A histidine stood among the leucines and valine of one helix on the target, an aspartate/glutamate racemase family protein from Alphaproteobacteria. It offered a hydrogen-bonding ring in greasy surroundings, and a nanobody of 118 residues was modelled against this surface.

Target sequence: MNAEARALERGGADLLILATNTMHKLADQMMAGVSVPLLHIADATAAAIRQKGLKNPGLMATAFTMEQAFYTDRLAAAGLCPLVPVAADRAGTHQIIYEELCRDIVNEDSRSRFVAIARRLAERGADCLILGCTEVGMLLDQGNVPVPVFDTTLVHCHAALTAALAG

Starting nanobody: EVQLVESGGGLVQPGGSLRLSCAASDYLSSFIIVGWYRQAPGKGREFVAAIDFYDLTLYADSVKGRFTISRDNSKNTVYLQMNSLRAEDTAVYYCAADHKRNLRRLYWGQGTQVTVSS

Backbone model:
């Protein structure tokens, strides 16, 4: 971060290269089994949600993320009231991620199922939707979700780029 | 697979305006950042402008105040509005982006020619 900020200051560094390098560092840390990057991602996402005055994020991600307390507890500690899909919808979301999206298979029937899950979260009071893994973003974006969307990867990268540019 | 297609280039007189478009084959939310680069004959490729999904923008000093980058999520398109064009702006303009699901690669369009001449 500090060396990257100095490079931006000295010569107008290529912003695309900086964004790519930031994401490589995150991916490498997650592959090594370090959980701290996931908590940083949750904190950045919570801050972005609060900055928009929102409070009740729905979460769509892997079953691990949706069902383990550490992620939802981190959002709650930031003052949010997270919602996860009901058990059947969590299972369906996880199955589509694992069996289709991780293999780059994009099925329009699966897109319709994801949109329905997002709508059910909104009906239960979700005022925004967290896309908690990049696979969910293959099927959902702001154009087909009825509440503001927060993609955790984009929010984290936006925060890192903003910090690097604030010299 | 991931494709970026530029359009909107052309011949324009000094002081004129053009709007370039970069249409993506995926949701704009699939890209961490989208940018414009240009390459004049005999020169290296240089950065012009970039935008992320949350409207962080950056411009090269040579285009600040004349060029504006923007996006339309419903059309999966990023725009470069170029005003007060000068002969020095003559170049092939390229759209480039990273994709959040392929962090080891920048994707590039094929380019669109902008020519500023009397």
């Amino acid at each position: 971060m500090n060396a990257e900020a100095r490079a931006l200051e000295r010569g107008g560094a290529d912003l695309l290269i900086l964004a790519t390098n930031t994401m490589h560092k995150l991916a490498d840390q997650m592959m090594a089994g370090v959980s701290v990057p996931l908590l940083h991602i949750a904190d950045a996402t919570a801050a972005a949600i609060r900055q928009k005055g929102l409070k009740n994020p729905g979460l769509m991600a892997t079953a691990f993320t949706m069902e383990q307390a550490f992620y939802t507890d981190r959002l709650a500690a930031a003052g949010l009231c997270p919602l996860v899909p009901v058990a059947a919808d969590r299972a369906g979301t996880h199955q589509i991620i694992y069996e289709e999206l991780c293999r780059d298979i994009v099925n329009e029937d699966s897109r319709s199922r994801f949109v329905a899950i997002a709508r059910r979260l909104a009906e239960r009071g979700a005022d925004c939707l967290i896309l908690g893994c990049t696979e969910v973003g293959m099927l959902l974006d702001q154009g087909n979700v009825p509440v503001p969307v927060f993609d955790t990867t984009l929010v984290h990268c936006h925060a890192a780029l903003t910090a690097a540019l604030a010299g | 697979e991931v494709q970026l297609v530029e359009s909107g280039g052309g011949l324009v007189q000094p002081g004129g305006s053009l709007r370039l478009s970069c249409a993506a084959s995926d949701y704009l939310s699939s890209f961490i950042i989208v940018g414009w680069y240009r390459q004049a004959p005999g020169k290296g490729r240089e950065f012009v402008a970039a935008i992320d999904f949350y409207d962080l923008t950056l411009y090269a000093d040579s285009v600040k105040g004349r060029f504006t980058i923007s996006r339309d999520n419903s059309k999966n398109t990023v725009y470069l509005q170029m005003n007060s064009l000068r002969a020095e702006d003559t170049a092939v303009y390229y759209c480039a982006a990273d994709h959040k699901r392929n962090l080891r690669r920048l994707y590039w369009g094929q380019g669109t020619q902008v020519t500023v001449s009397s």

Every structure and effect described here was computed, and none was measured. Numbering runs sequentially along each chain, without an antibody scheme.

The histidine was target H158, and the nanobody's CDR2 lay along its helix. CDR1 stretched from target L15 and L16 to the loop around target D141, while CDR3 reached the acidic target residues D104 and D151. Each mutant was built on the template, meaning the best design so far, and compared with it. All changes were in the binder.

The first mutant, Y27S+Y54W+R101G, altered all three CDRs. Y27 had hydrogen-bonded to target R111 and the L139 backbone, Y54 had lain on target L154, V155 and H158, and R101 had formed a salt bridge with target D104. In simulations of the complex, the mutant was predicted to bind far less favorably than the template. No reliable pose emerged, and the loss could not be assigned to any one change.

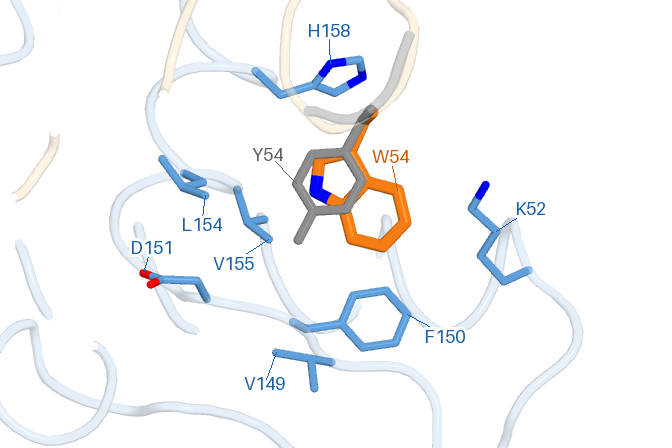
Y54W near target L154, V155 and H158, with the old side chain gray, the new one orange and target residues blue. Dashes in these pictures mark polar contacts in a single prediction; the discussion ignores those that don't recur across predictions.

D52T replaced a CDR2 aspartate that rested against target H158 and hydrogen-bonded to it. Once D52T was in the sequence, predicted affinity was much lower. The complex could not be placed with confidence. Threonine is shorter and uncharged, so it probably could not reproduce the carboxylate's interaction with the histidine.

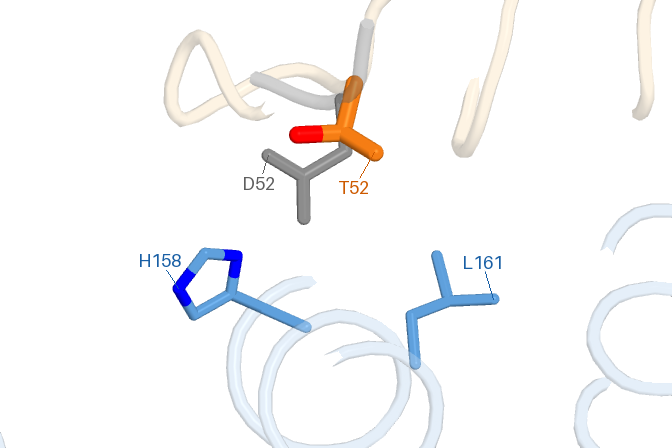
D52T with target H158 and L161.

I33V removed a methyl group from a CDR1 residue that sat on target L15 and L16. The computed affinity conferred by I33V exceeded that of the template. Valine kept both leucine partners, so the contacts did not explain the gain, though a smaller side chain may have fitted more comfortably. I33V entered the template.

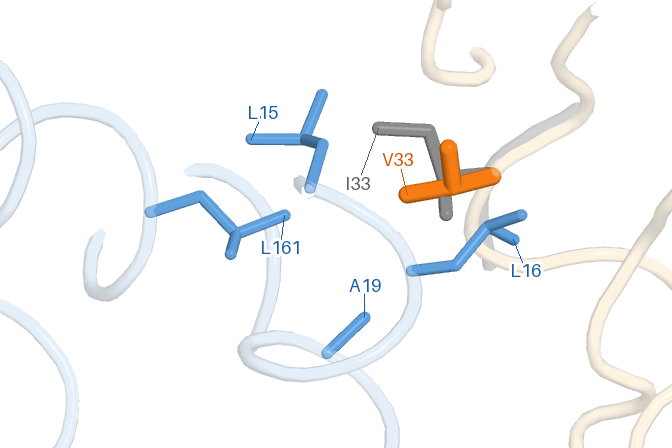
I33V among target L15, L16, A19 and L161.

F53R+D98E+R101Q came next. In the template, F53 of CDR2 touched target L154, D98 of CDR3 leaned on target L16, and R101 paired with target D104. When modelled, the combination appeared to impair binding severely, and it gave no dependable pose. Placing a charge beside a leucine and removing a salt bridge were both plausible costs, but they were not separated.

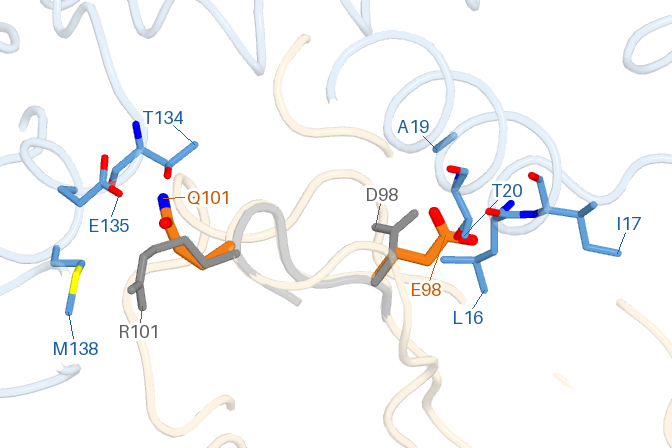
R101Q and D98E, laid onto the earlier design's pose, near target L16, T20, T134 and E135.

Y54V exchanged the CDR2 ring covering target L154, V155 and H158 for a small branched side chain. With Y54V, the binder was predicted to hold the target far less tightly. Its position on the target became uncertain. Valine is hydrophobic, but it presumably lacked the reach and flat face needed to cover this stretch of helix.

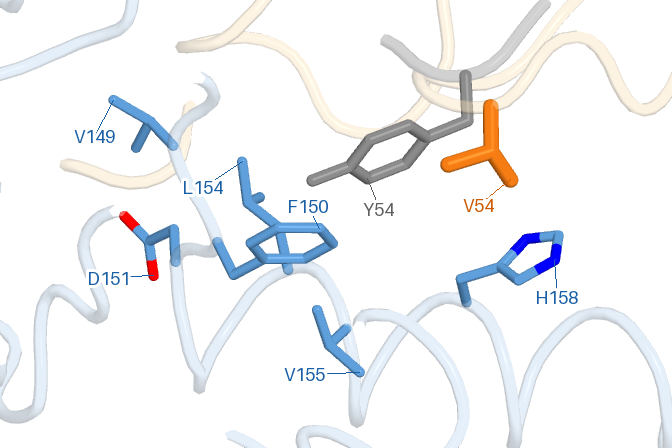
Y54V with target L154, V155 and H158.

A50L enlarged a CDR2 alanine that touched target L15. With this change, binding was expected to be poorer. The leucine found no lasting partner, binder I32 lost target A19 and M23, and binder Y27 lost its hydrogen bond to target R111. The extra bulk seemed to have disturbed the seating of CDR1.

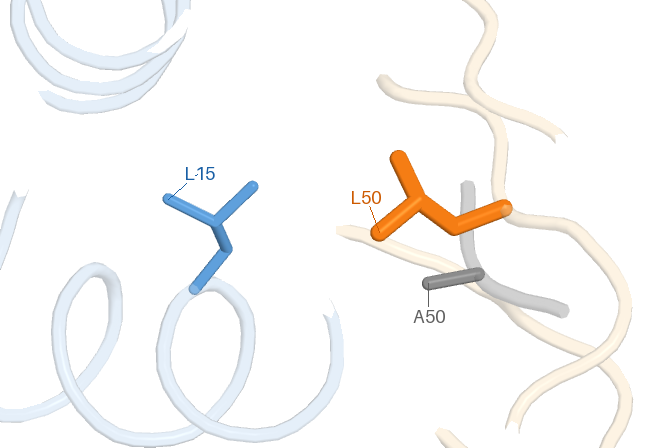
A50L beside target L15.

S29R+L103Y+R104K changed one well-engaged residue and two peripheral ones. L103 of CDR3 lay against target M23 and H24, with a backbone hydrogen bond to the latter. Binder S29 only grazed target D141, D151 and L154, and binder R104 brushed target H24. The simulated mutant was predicted to bind much less favorably than the template and had no trustworthy pose. Crowding by the tyrosine was one possibility, untested on its own.

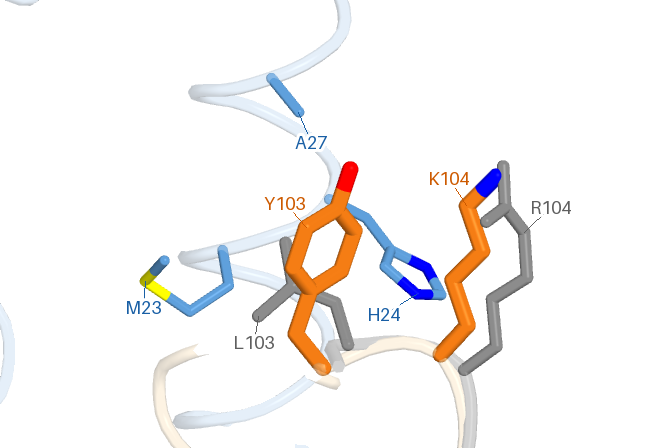
L103Y and R104K near target M23, H24 and A27.

V33F put an aromatic ring where valine met target L15 and L16. Once it was present, computed affinity fell sharply. The binder shifted, and the phenylalanine contacted target L161 in place of its predecessor's partners. Binder A50 also left target L15. Together with the preference for valine over isoleucine, this suggested that position 33 had little room.

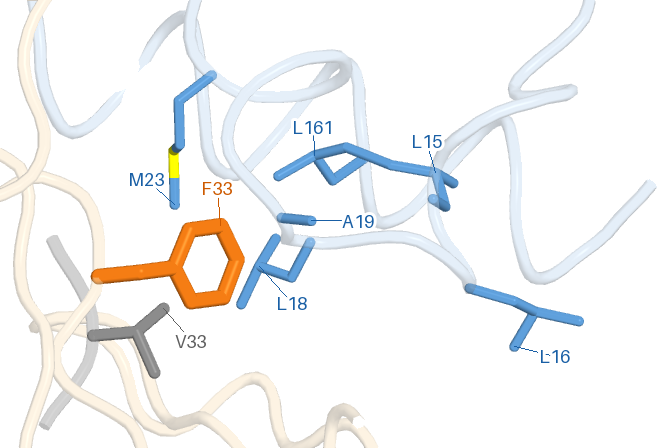
V33F among target L15, L16, A19 and L161.

Y27W replaced a CDR1 tyrosine that, in this template, touched target D141 and hydrogen-bonded to target R111 and N144. The predicted affinity with Y27W surpassed the template's. Those hydrogen bonds disappeared, but the indole spread across target L139, L140 and D141, and binder S29 gained a hydrogen bond to target D141. Broader packing apparently outweighed the lost bonds, which at an exposed site compete with water. Y27W was carried forward alongside I33V.

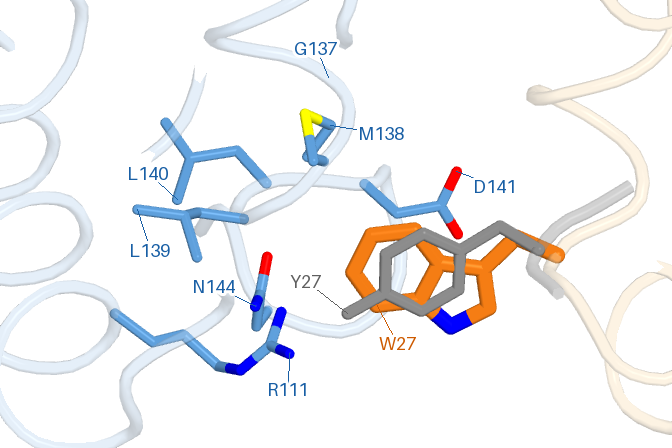
Y27W with target R111, L139, L140, D141 and N144.

D52N+F53R+R101N altered the binder's contacts with target H158 and L154, made by D52 and F53 respectively. It also removed R101, which now formed salt bridges with both target D104 and E135. In the model, these changes appeared to weaken binding greatly, leaving no credible pose. With so many interactions disturbed, the result could not show whether asparagine alone might stand in for D52.

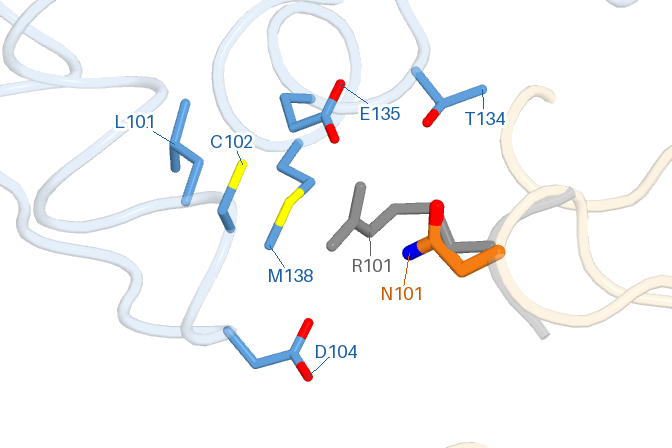
R101N, laid onto the earlier design's pose, near target D104, T134, E135 and M138.

W27Y+I32L+K100R made three conservative changes. W27 had covered target L139 to D141, I32 of CDR1 had touched target A19, M23 and C157, and K100 of CDR3 had paired with target D151. The mutant was predicted to bind much less tightly. The arginine kept the salt bridge and added hydrogen bonds to target T134, and the leucine traded target A19 for T153. The tyrosine scarcely reached target D141, and binder S29 lost its bond there. Undoing Y27W probably contributed, although the other changes may have too.

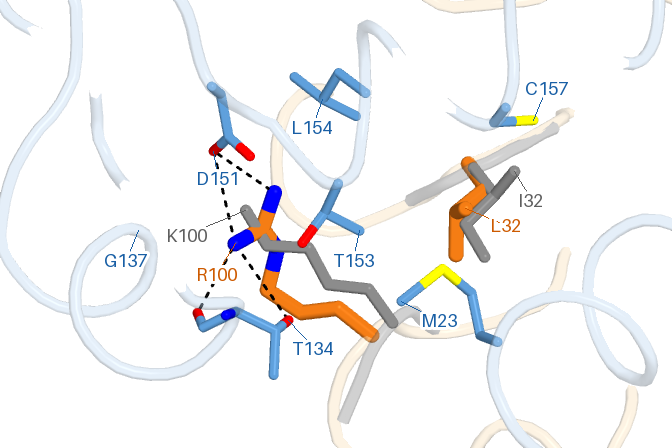
K100R and I32L near target M23, T134, D151, T153 and C157.

R101T changed the CDR3 arginine alone. Besides its salt bridges to target D104 and E135, it had hydrogen-bonded to target T134 and the L101 backbone and rested on target T134 and M138. With threonine there, modelled binding was poorer. Of those contacts, only the one with target M138 survived, which suggested that this acidic patch rewarded a long, positive side chain. The loss was smaller than in the combined mutants lacking R101, so their other changes may also have mattered.

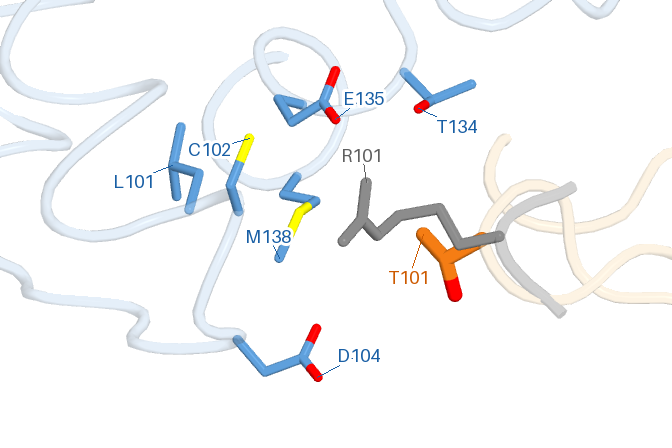
R101T with target L101, D104, T134, E135 and M138.

L58V+Y59W+D98L changed two CDR2 residues and one in CDR3. L58 had touched target L15, Y59 had no consistent partner, and D98 had hydrogen-bonded to target T20 in this template. In simulations, the mutant was predicted to bind more favorably. V58 contacted target A13, L15 and L165, L98 settled on target A19 and T20, and W59 just skimmed target G11 and G12. Binder I32 gave up target A19. Better nonpolar coverage was a reasonable explanation, though no single change could be credited. All three joined the template.

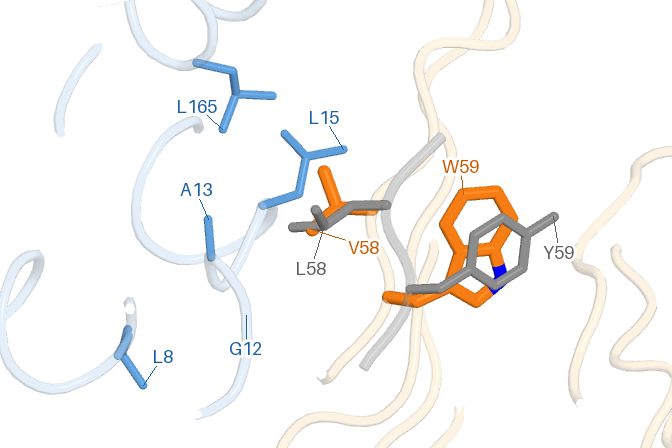
L58V and Y59W near target G12, A13, L15 and L165.

F31E+I32P+V58L altered neighboring CDR1 residues and restored the leucine in CDR2. F31 had only brushed target L154, I32 had lain on target M23 and C157, and V58 had touched target A13, L15 and L165. With these changes in place, expected affinity was far lower. The pose moved, P32 exchanged target M23 for L154, L58 missed target A13, and binder W27 came off its loop. Proline restricts the backbone and may have reshaped CDR1, but it was not tested alone.

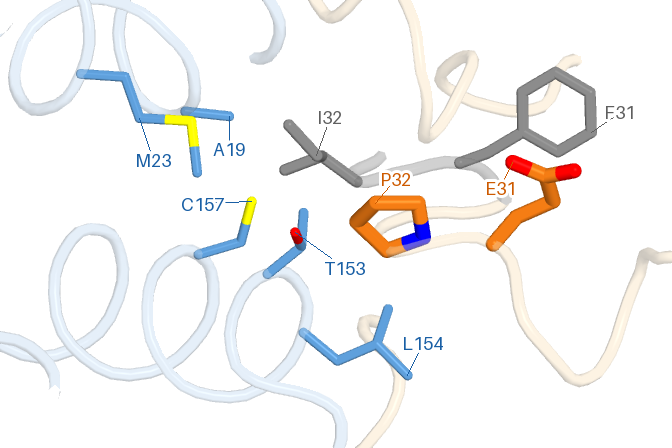
I32P and F31E near target M23, L154 and C157.

Y54M offered a flexible side chain in place of the ring on target L154, V155 and H158. Its computed affinity trailed far behind the template's. Methionine kept target H158 but turned toward target A48 and K52, abandoning the other two. Binder W27 also lost target L139 and L140, and binder D26 came near the like charge of target D141. Length without a rigid ring seemed insufficient to hold the binder in register.

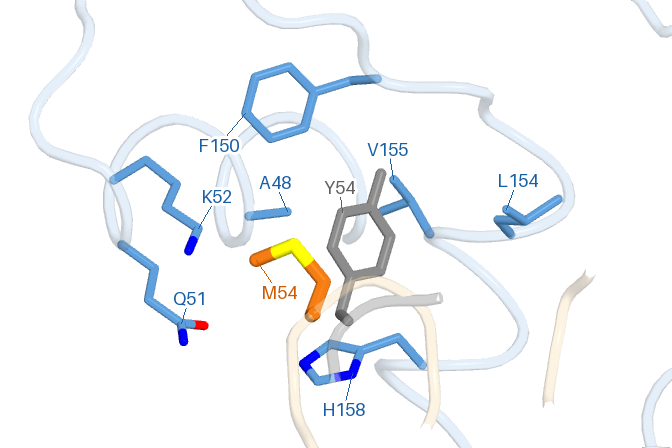
Y54M with target A48, K52, L154, V155 and H158.

W27D put a small acid where the indole covered target L139, L140 and D141. As modelled, it appeared to impair binding heavily. The packing vanished and the aspartate sat close to target D141, while binder S29 and R101 lost hydrogen bonds to target D141 and the L101 backbone respectively. Charge repulsion probably compounded the loss of surface.

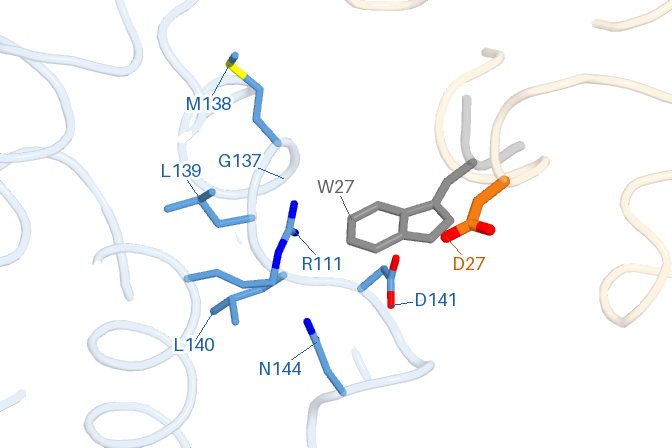
W27D with target R111, L139, L140 and D141.

Y54V was then tried on the current template, where the tyrosine still lay on target L154, V155 and H158. With it, the binder was predicted to bind far less tightly. This time a pose could be read, and valine touched only target H158. Binder F53 and L56 closed in on that histidine while binder D52 stopped packing against it, supporting the inference that valine was too small.

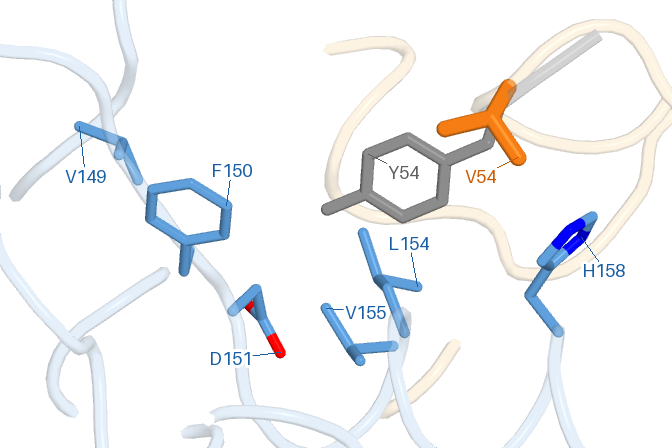
Y54V beside target L154, V155 and H158.

V33P+Y54A+L56F changed the valine on target L15 and L16, the same tyrosine, and a CDR2 leucine on target L161 and L165. With all three made, binding was expected to be much poorer. P33 added target A19 and F56 spread over target L15, H158, T162 and L165, but A54 retained only target H158. Losing the tyrosine was a likely cause, given the single changes there, and new contacts elsewhere did not compensate.

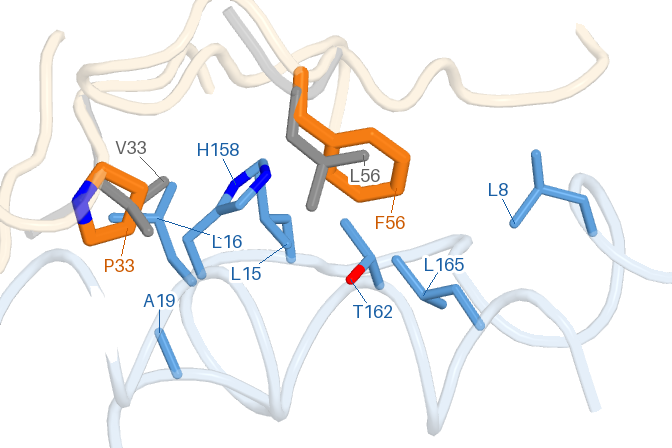
L56F and V33P among target L15, L16, A19, H158, T162 and L165.

The best design overall was Y27W+I33V+L58V+Y59W+D98L. It had a confidently modelled interface and was predicted to bind far better than the starting nanobody.

Final nanobody: EVQLVESGGGLVQPGGSLRLSCAASDWLSSFIVVGWYRQAPGKGREFVAAIDFYDLTVWADSVKGRFTISRDNSKNTVYLQMNSLRAEDTAVYYCAALHKRNLRRLYWGQGTQVTVSS

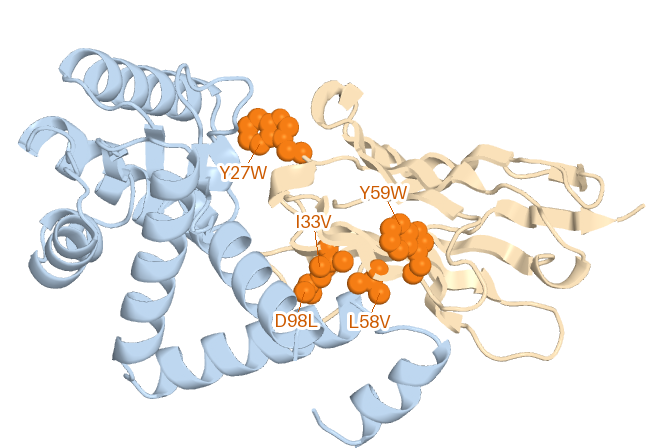
The whole final complex, with the target pale blue, the binder pale orange and side chains that differ from the start as orange spheres.

The predictions favored a binder that covered the target's nonpolar surface closely and placed its charges beside suitable partners. On the helix bearing target H158, they favored aspartate at binder position 52 and tyrosine at 54. At position 27 they favored a broad aromatic side chain over target L139 to D141, with tryptophan ahead of tyrosine. Near target L15 and L16, they favored the compact valine at 33 and alanine at 50.

Arginine at binder position 101 suited target D104 and E135. Binder K100 paired with target D151, and binder I32 and L103 covered target M23, though none of these three was varied alone. V58, W59 and L98 were favored as a group. The changes to avoid, according to the predictions, were added bulk at 33 or 50, an acid at 27, threonine at 52 or 101, and a nonaromatic side chain at 54.